# Mutating a minibinder against a Bacillota BCR family protein

The binder covered a mostly helical surface toward the C-terminal end of its target, a BCR family protein (possibly one domain of it) from a Bacillota bacterium. The starting design had 78 residues and three helices.

Target sequence: MLGTWCQLTTQGMAQYDQVRGGSRQIMEKGRLIQRLKRIEGQIRGLQRMVDEEQSCGEILTQIAAARAALAGVAKAIFETYSKACIQQALTDEDGGAEVMEDLLQSLSRLIK

Starting design: SEAEQRRLRVIRRIARRLLRPIRRAARQGMGDLISSNFVRFLEDVVRVRSPESAERVFAASDPADAEQRAREDREEGQ

Folding the sequences together gives this model.
């Protein structure tokens, strides 16, 4: 995967946070980073729970929550990336077959 | 143009190829991995036959784009 969603923003990102695809992509990046920071906190909490020898049931419940949060981030990344790639393929003739194969491979990783 | 029609065929093919595994996964109880809104977006892309309809599909999938179009319409005074 080429991971180009950050490269789809236009110049002057701060000036149109609410109005364009670039603005939308900037907001998505910020939201994704915040979700990942929240998950980082969940992992730190899990470390403390293990160290404190909390019950296996409580720990597994928090692991399940962290897994669900990561799945949500993966879903958002894939959907944002897929829309951007399809939109680029509409305006750029390069690599339509490569785009398709990249998206299929990325999807396979998501739904396995 | 012919180039535009080729690009439209490419995005339709991409959307069709993505929908098959997504729908299979949903039947296996894994449907929460892809949003229903994204599935509808792909289904709309499959039906695109003109650049104008493509623009509508992308705009409809992004509330920020809908707001931008409304602002531009007011600005142009058309």

All structures and binding outcomes here were computed, not measured. Each mutant was compared with the parent sequence, meaning the best design up to that point. Mutations were always in the binder, and target residues are identified as such.

## R7K and F41S

R7, in helix 1, lay against target L90 and T91, hydrogen-bonded to the L90 backbone and formed a salt bridge with target E93. F41, in helix 2, touched target K83. Against the parent sequence, the mutant lost heavily on predicted affinity. No reliable complex emerged. Lysine kept the charge but lacked arginine's hydrogen-bonding geometry, while serine removed an aromatic ring; either could have been responsible.

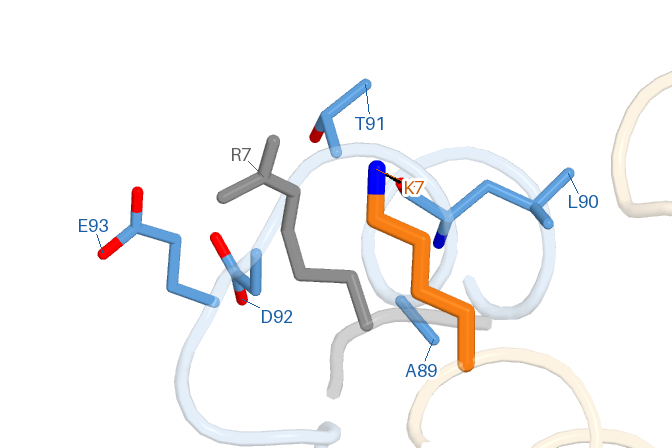
R7K near target L90, T91 and E93, with the old side chain gray, the new one orange and target residues blue. The close-ups each come from a single predicted structure, whose polar contacts are dashed; only those that persist from model to model count as bonds in the text.

## I34R and Q68W

I34, in the loop after helix 1, rested on target F78, L107 and L110. Q68, in helix 3, had no consistent partner. Under these mutations, the modelled interface became far weaker. The binder could not be placed with confidence. A charge on that hydrophobic patch was the likelier cause, although Q68W was not tested alone.

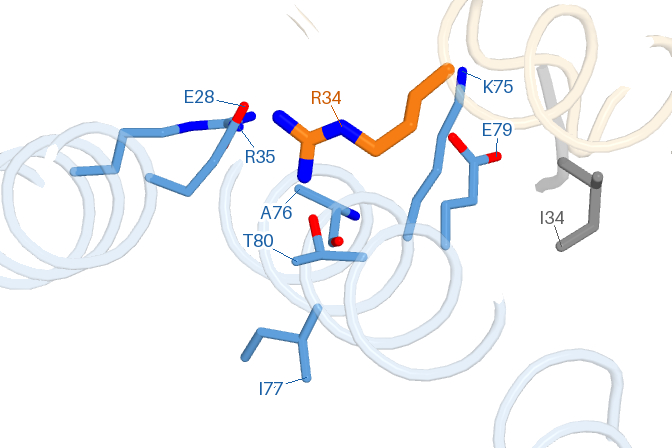
I34R laid onto the earlier design's pose, near target K75 and E79.

## R7L and R13W

R7 bound target L90 and E93, and R13, further along helix 1, lay on target M100. Together, the mutations were a setback for predicted binding. L7 still touched both partners but made neither the hydrogen bond nor the salt bridge. W13 reached target A97 as well as M100, which apparently did not compensate.

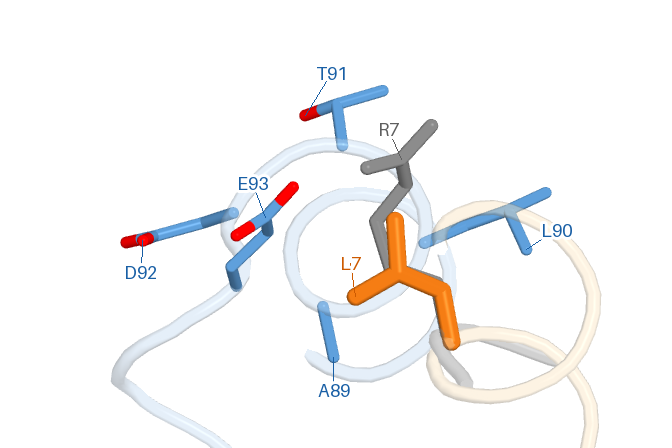
R7L beside target L90, T91 and E93.

## M30E and R69D

M30, in the loop, touched target I111, while R69, in helix 3, had no lasting contact. When introduced together, the mutations improved predicted binding, and the mutant became the parent sequence. E30 formed a salt bridge with target K112, and D69 met target R31, though it also sat near the like charge of target E28. Acidic side chains probably suited these basic neighbors, but their contributions could not be separated.

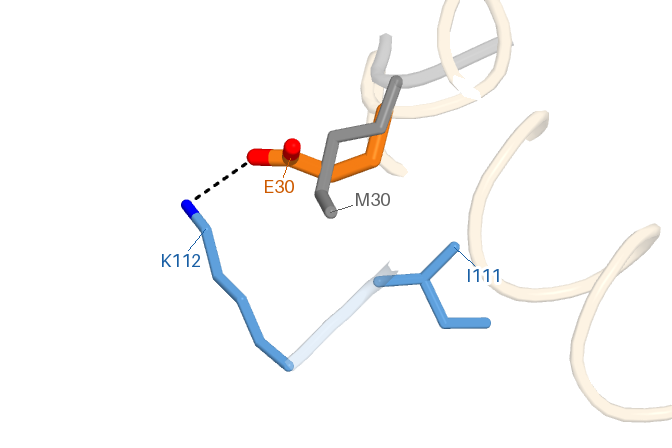
M30E beside target I111 and K112.

## I11V and L33A

I11, in helix 1, sat against target I86, A89 and L90, and loop residue L33 touched target I111. The call for this pair was that predicted binding went up, so both were carried forward. V11 kept the same partners, whereas A33 only grazed the target. Binder A54 and F58 gained contact with target L90 as binder L8 lost it, and binder R17 left target L104. The smaller side chains may have let helix 3 settle closer.

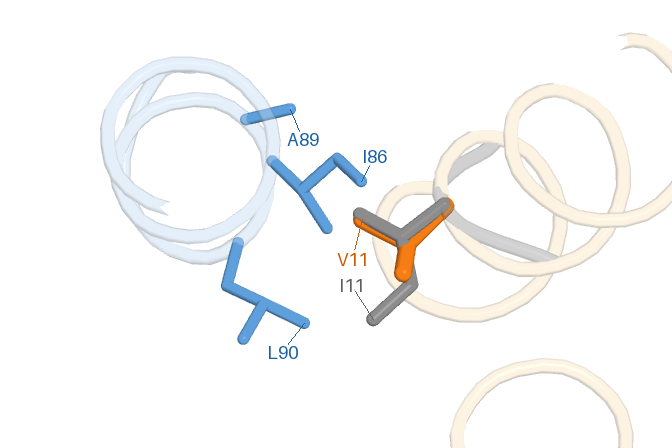
I11V against target I86, A89 and L90.

## S35V and F38V

Loop residue S35 hydrogen-bonded to target E79 through both backbone and side chain. F38, in helix 2, covered target F78, E79, S82 and K83. Set against the parent sequence, the mutant's predicted binding was far inferior. It yielded no dependable binding pose, plausibly because a hydrogen-bonding hydroxyl and a broad ring had been removed at once.

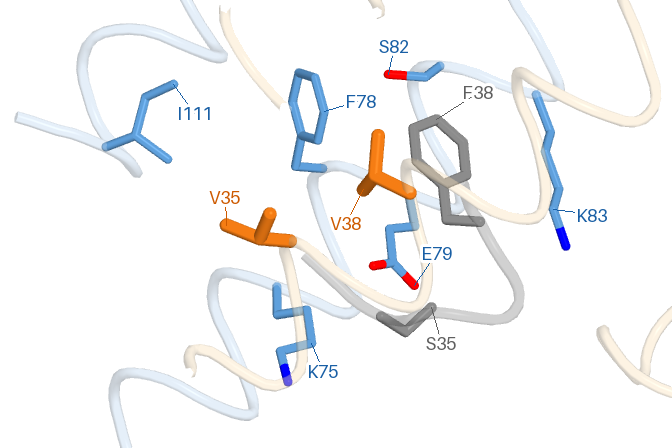
S35V and F38V laid onto the earlier design's pose, near target F78, E79, S82 and K83.

## L18Q and A33M

L18, in helix 1, nestled against target L103 and L104, while A33 skimmed target K75, L110 and I111. The mutant lost to its parent by a wide margin in predicted affinity. Q18 gave up its leucine partners, instead touching target L107 and hydrogen-bonding to target S82. M33 reached target A71 and L110. A polar amide probably suited the leucine patch poorly, though renewed bulk at 33 may also have cost something.

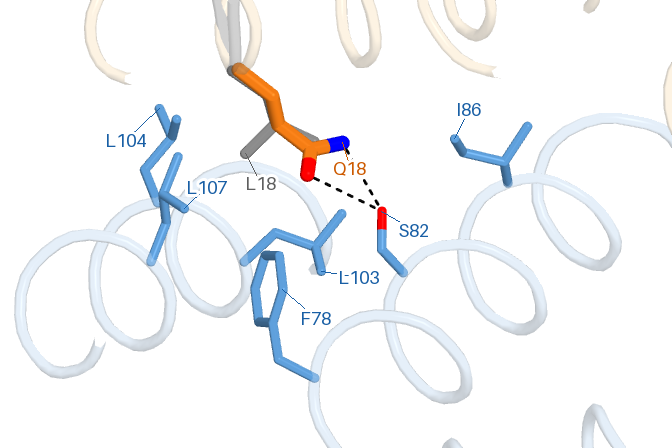
L18Q among target S82, L103, L104 and L107.

## V11F and D32Q

V11 contacted target I86, A89 and L90, and the backbone of loop residue D32 hydrogen-bonded to target K75. With these mutations, the computed interface became weaker. Q32 kept the backbone bond but gave up a negative charge near the lysine. F11 lost target A89, and binder F58 lost target L90, suggesting that the ring crowded this site.

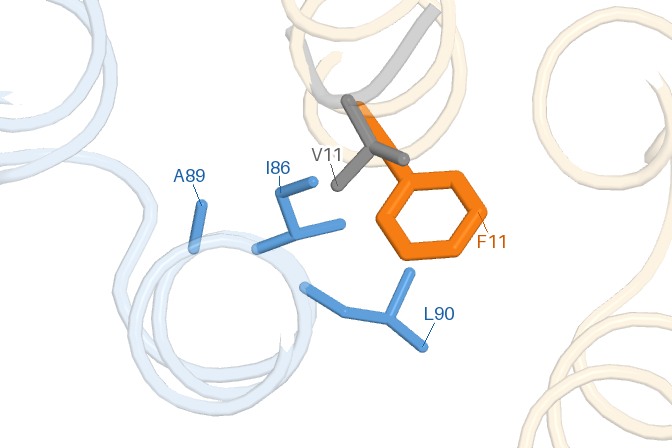
V11F against target I86, A89 and L90.

## V11A and S35Y

V11 occupied the site at target I86, A89 and L90, and S35 held target E79. This pair was a severe setback for predicted binding. A11 reached only L90, and Y35 lost the hydrogen bonds, merely brushing target K75 and I111. Binder I34 also left target F78 and L107, and binder F38 left target K83. Alanine seemed too small, and tyrosine may have displaced the loop.

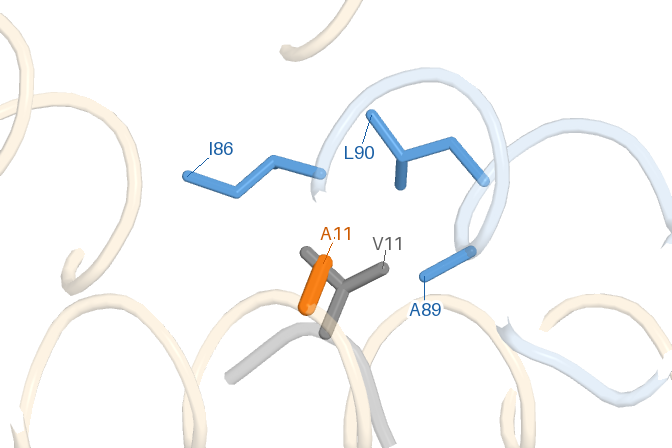
V11A beside target I86, A89 and L90.

## I34F and F38Y

I34 lay on target F78 and L107, with F38 nearby on target F78, E79, S82 and K83. The mutations had no clear effect on predicted binding and were not kept. F34 added target K75 and E79 to its contacts. Y38 lost F78 but hydrogen-bonded to S82, while binder R17 replaced L18 against target L104. The region appeared to accept larger aromatics without rewarding them.

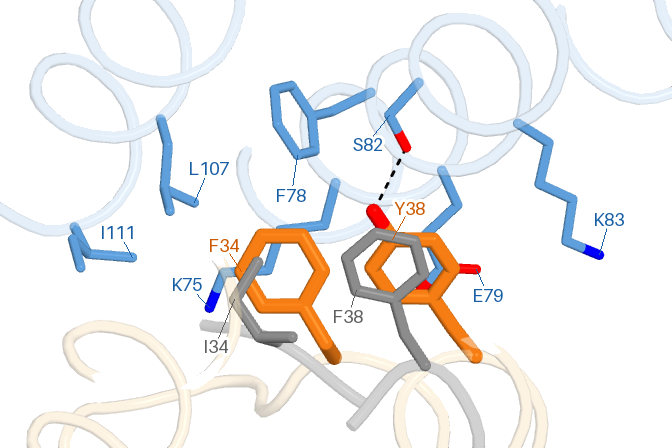
I34F and F38Y near target F78, E79, S82 and L107.

## S36P and P63A

S36, at the start of helix 2, had no regular target contact, and P63, in helix 3, only grazed target K83. Predicted binding went up, and the mutant became the parent sequence. Neither new residue held the target, but helix 3 changed its contacts. Binder D62 switched its salt bridge from target R24 to K83, binder D65 also paired with K83, and binder S61 traded its backbone hydrogen bond to K83 for a side-chain one. Proline often suits a helix's first turn and distorts later ones, so the benefit may have come from backbone shape.

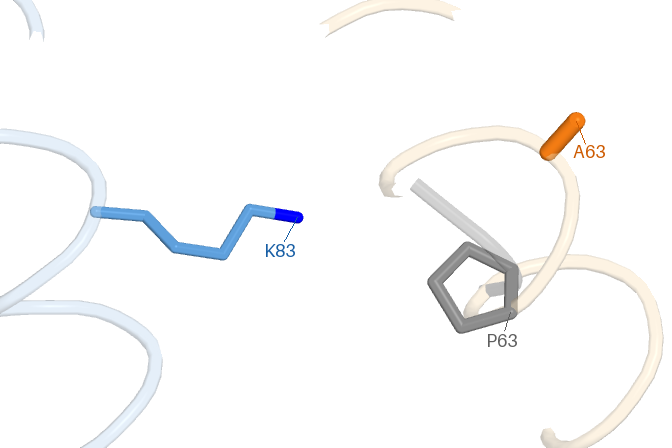
P63A near target K83.

## L42R and A66E

L42, in helix 2, had marginal contact with target I86, as did A66, in helix 3, with target R24. Compared with the parent sequence, the mutant's computed binding was much inferior. No credible complex was obtained. Such light contacts did not explain this, although the new charges may have disturbed the binder's own packing.

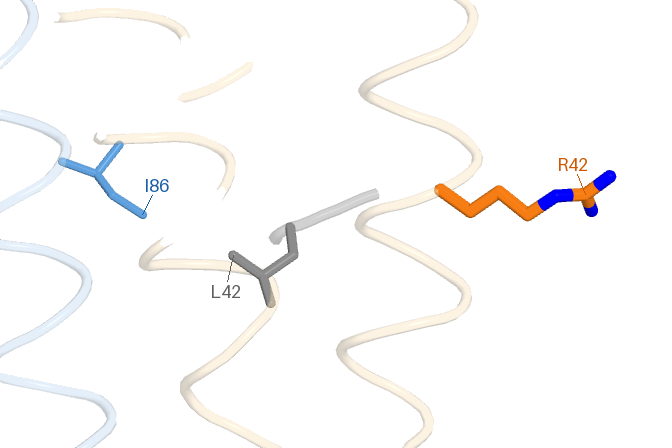
L42R laid onto the earlier design's pose, near target I86.

## E30A and D62P

E30 by now only brushed target I111 and K112, while D62 formed a salt bridge with target K83. The mutant lost badly on predicted affinity. A30 had no stable contact, and P62 touched target R24 instead of K83. Binder S61 lost its bond to K83, binder D69 its salt bridge to R24, and binder F41 its contact with target I86. These wider losses suggested that proline had distorted helix 3, though E30A was not isolated.

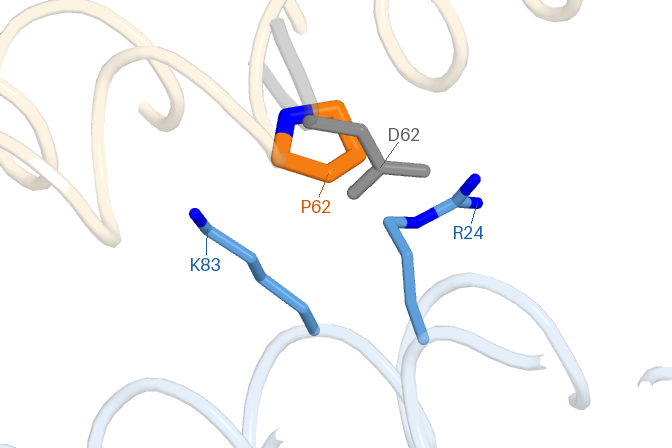
D62P near target R24 and K83.

## R13E and E76S

R13 rested on target M100, and E76, late in helix 3, paired with target R38. The modelled interface became neither stronger nor weaker, and the parent sequence stayed. E13 still touched M100, suggesting that this contact did not depend on charge. S76 lost the salt bridge, which was probably dispensable.

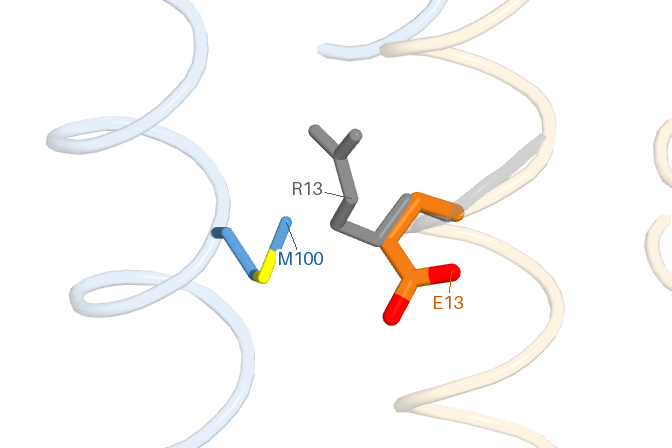
R13E against target M100.

## I34D and F38L

I34 covered target F78 and L107, and F38 spanned target F78, E79, S82 and K83. These mutations were a setback for computed binding. D34 left the hydrophobic patch and only skimmed target K75, while L38 kept just F78 and E79. Binder S35 lost its backbone bond to E79. Reduced nonpolar coverage was the likely cost, despite a new salt bridge from binder D65 to target R24.

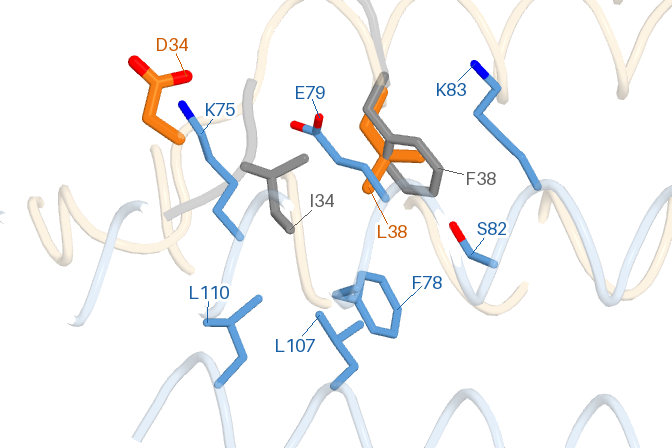
I34D and F38L near target K75, F78, E79 and L107.

## R6K and D65P

R6, in helix 1, paired with target E93. D65 paired with target K83, while lying near the like charge of target E28. Introducing both mutations impaired predicted binding. K6 had no persistent contact, and P65 scarcely reached K83. Binder D62 also lost its salt bridge to K83, and binder D69 lost its links to target R24 and R31, consistent with proline again unsettling helix 3.

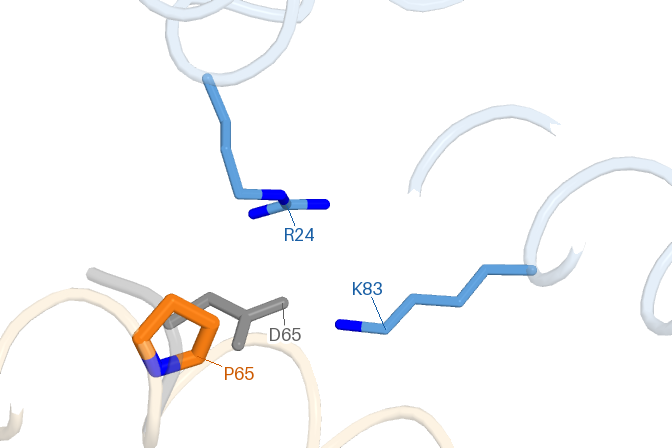
D65P near target R24 and K83.

## I22D and D65E

I22, in helix 1, lay against target L107, and D65 formed its salt bridge with target K83. Predicted binding went sharply down. E65 bridged both target R24 and K83, but D22 made no steady contact. Binder L18, P21 and A25 lost target L104, L107 and I111, respectively. The aspartate most likely lifted this end of helix 1 off the hydrophobic surface, masking any benefit from E65.

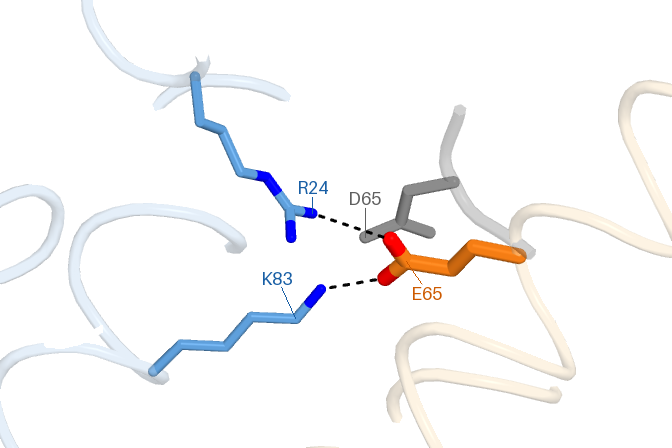
D65E near target R24 and K83.

## The final design

The best design carried I11V, M30E, L33A, S36P, P63A and R69D. Its predicted binding was far better than that of the starting design, and its interface was modelled with confidence.

Final sequence: SEAEQRRLRVVRRIARRLLRPIRRAARQGEGDAISPNFVRFLEDVVRVRSPESAERVFAASDAADAEQDAREDREEGQ

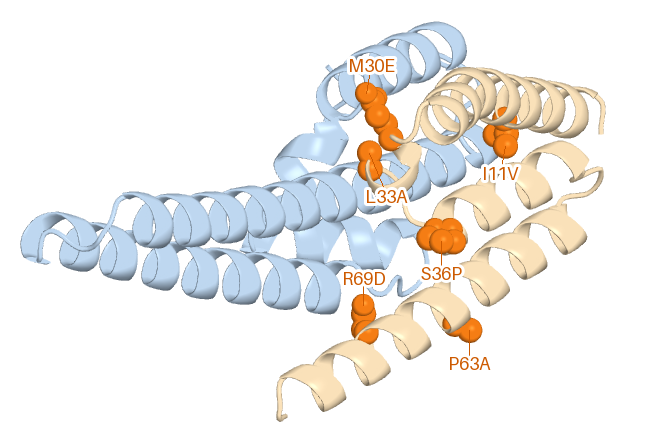
The whole final complex, with the target pale blue, the binder pale orange and side chains that differ from the start as orange spheres.

## What this target wants from a binder

Every mutation came paired with another, so preferences at single positions were inferred. The predictions favored a nonpolar face on helix 1, with binder V11 and I14 at target I86, L18 at target L103 and L104, and I22 at target L107. Valine suited position 11, whereas mutants with alanine or phenylalanine there fell behind. Binder F58 covered the I86 and L90 site from helix 3, and R7 supplied polar bonds to the target L90 backbone and E93.

Around target F78 and E79, the predictions favored isoleucine or phenylalanine at binder position 34, a small hydrogen-bonding serine at 35 and an aromatic ring at 38. They also favored alanine at 33, proline at 36, glutamate at 30 and a proline-free stretch from 62 to 65. Along helix 3, binder D62 and D65 engaged target K83, and D69 engaged target R24 and R31. Positions 13 and 76 appeared tolerant.

The changes to avoid, by these predictions, were polar or charged side chains at 18, 22 or 34, replacement of R7 or S35, smaller side chains at 38, and proline at 62 or 65. F41S and the L42R and A66E pair also warranted caution. New polar contacts did not rescue mutants that gave up hydrophobic packing.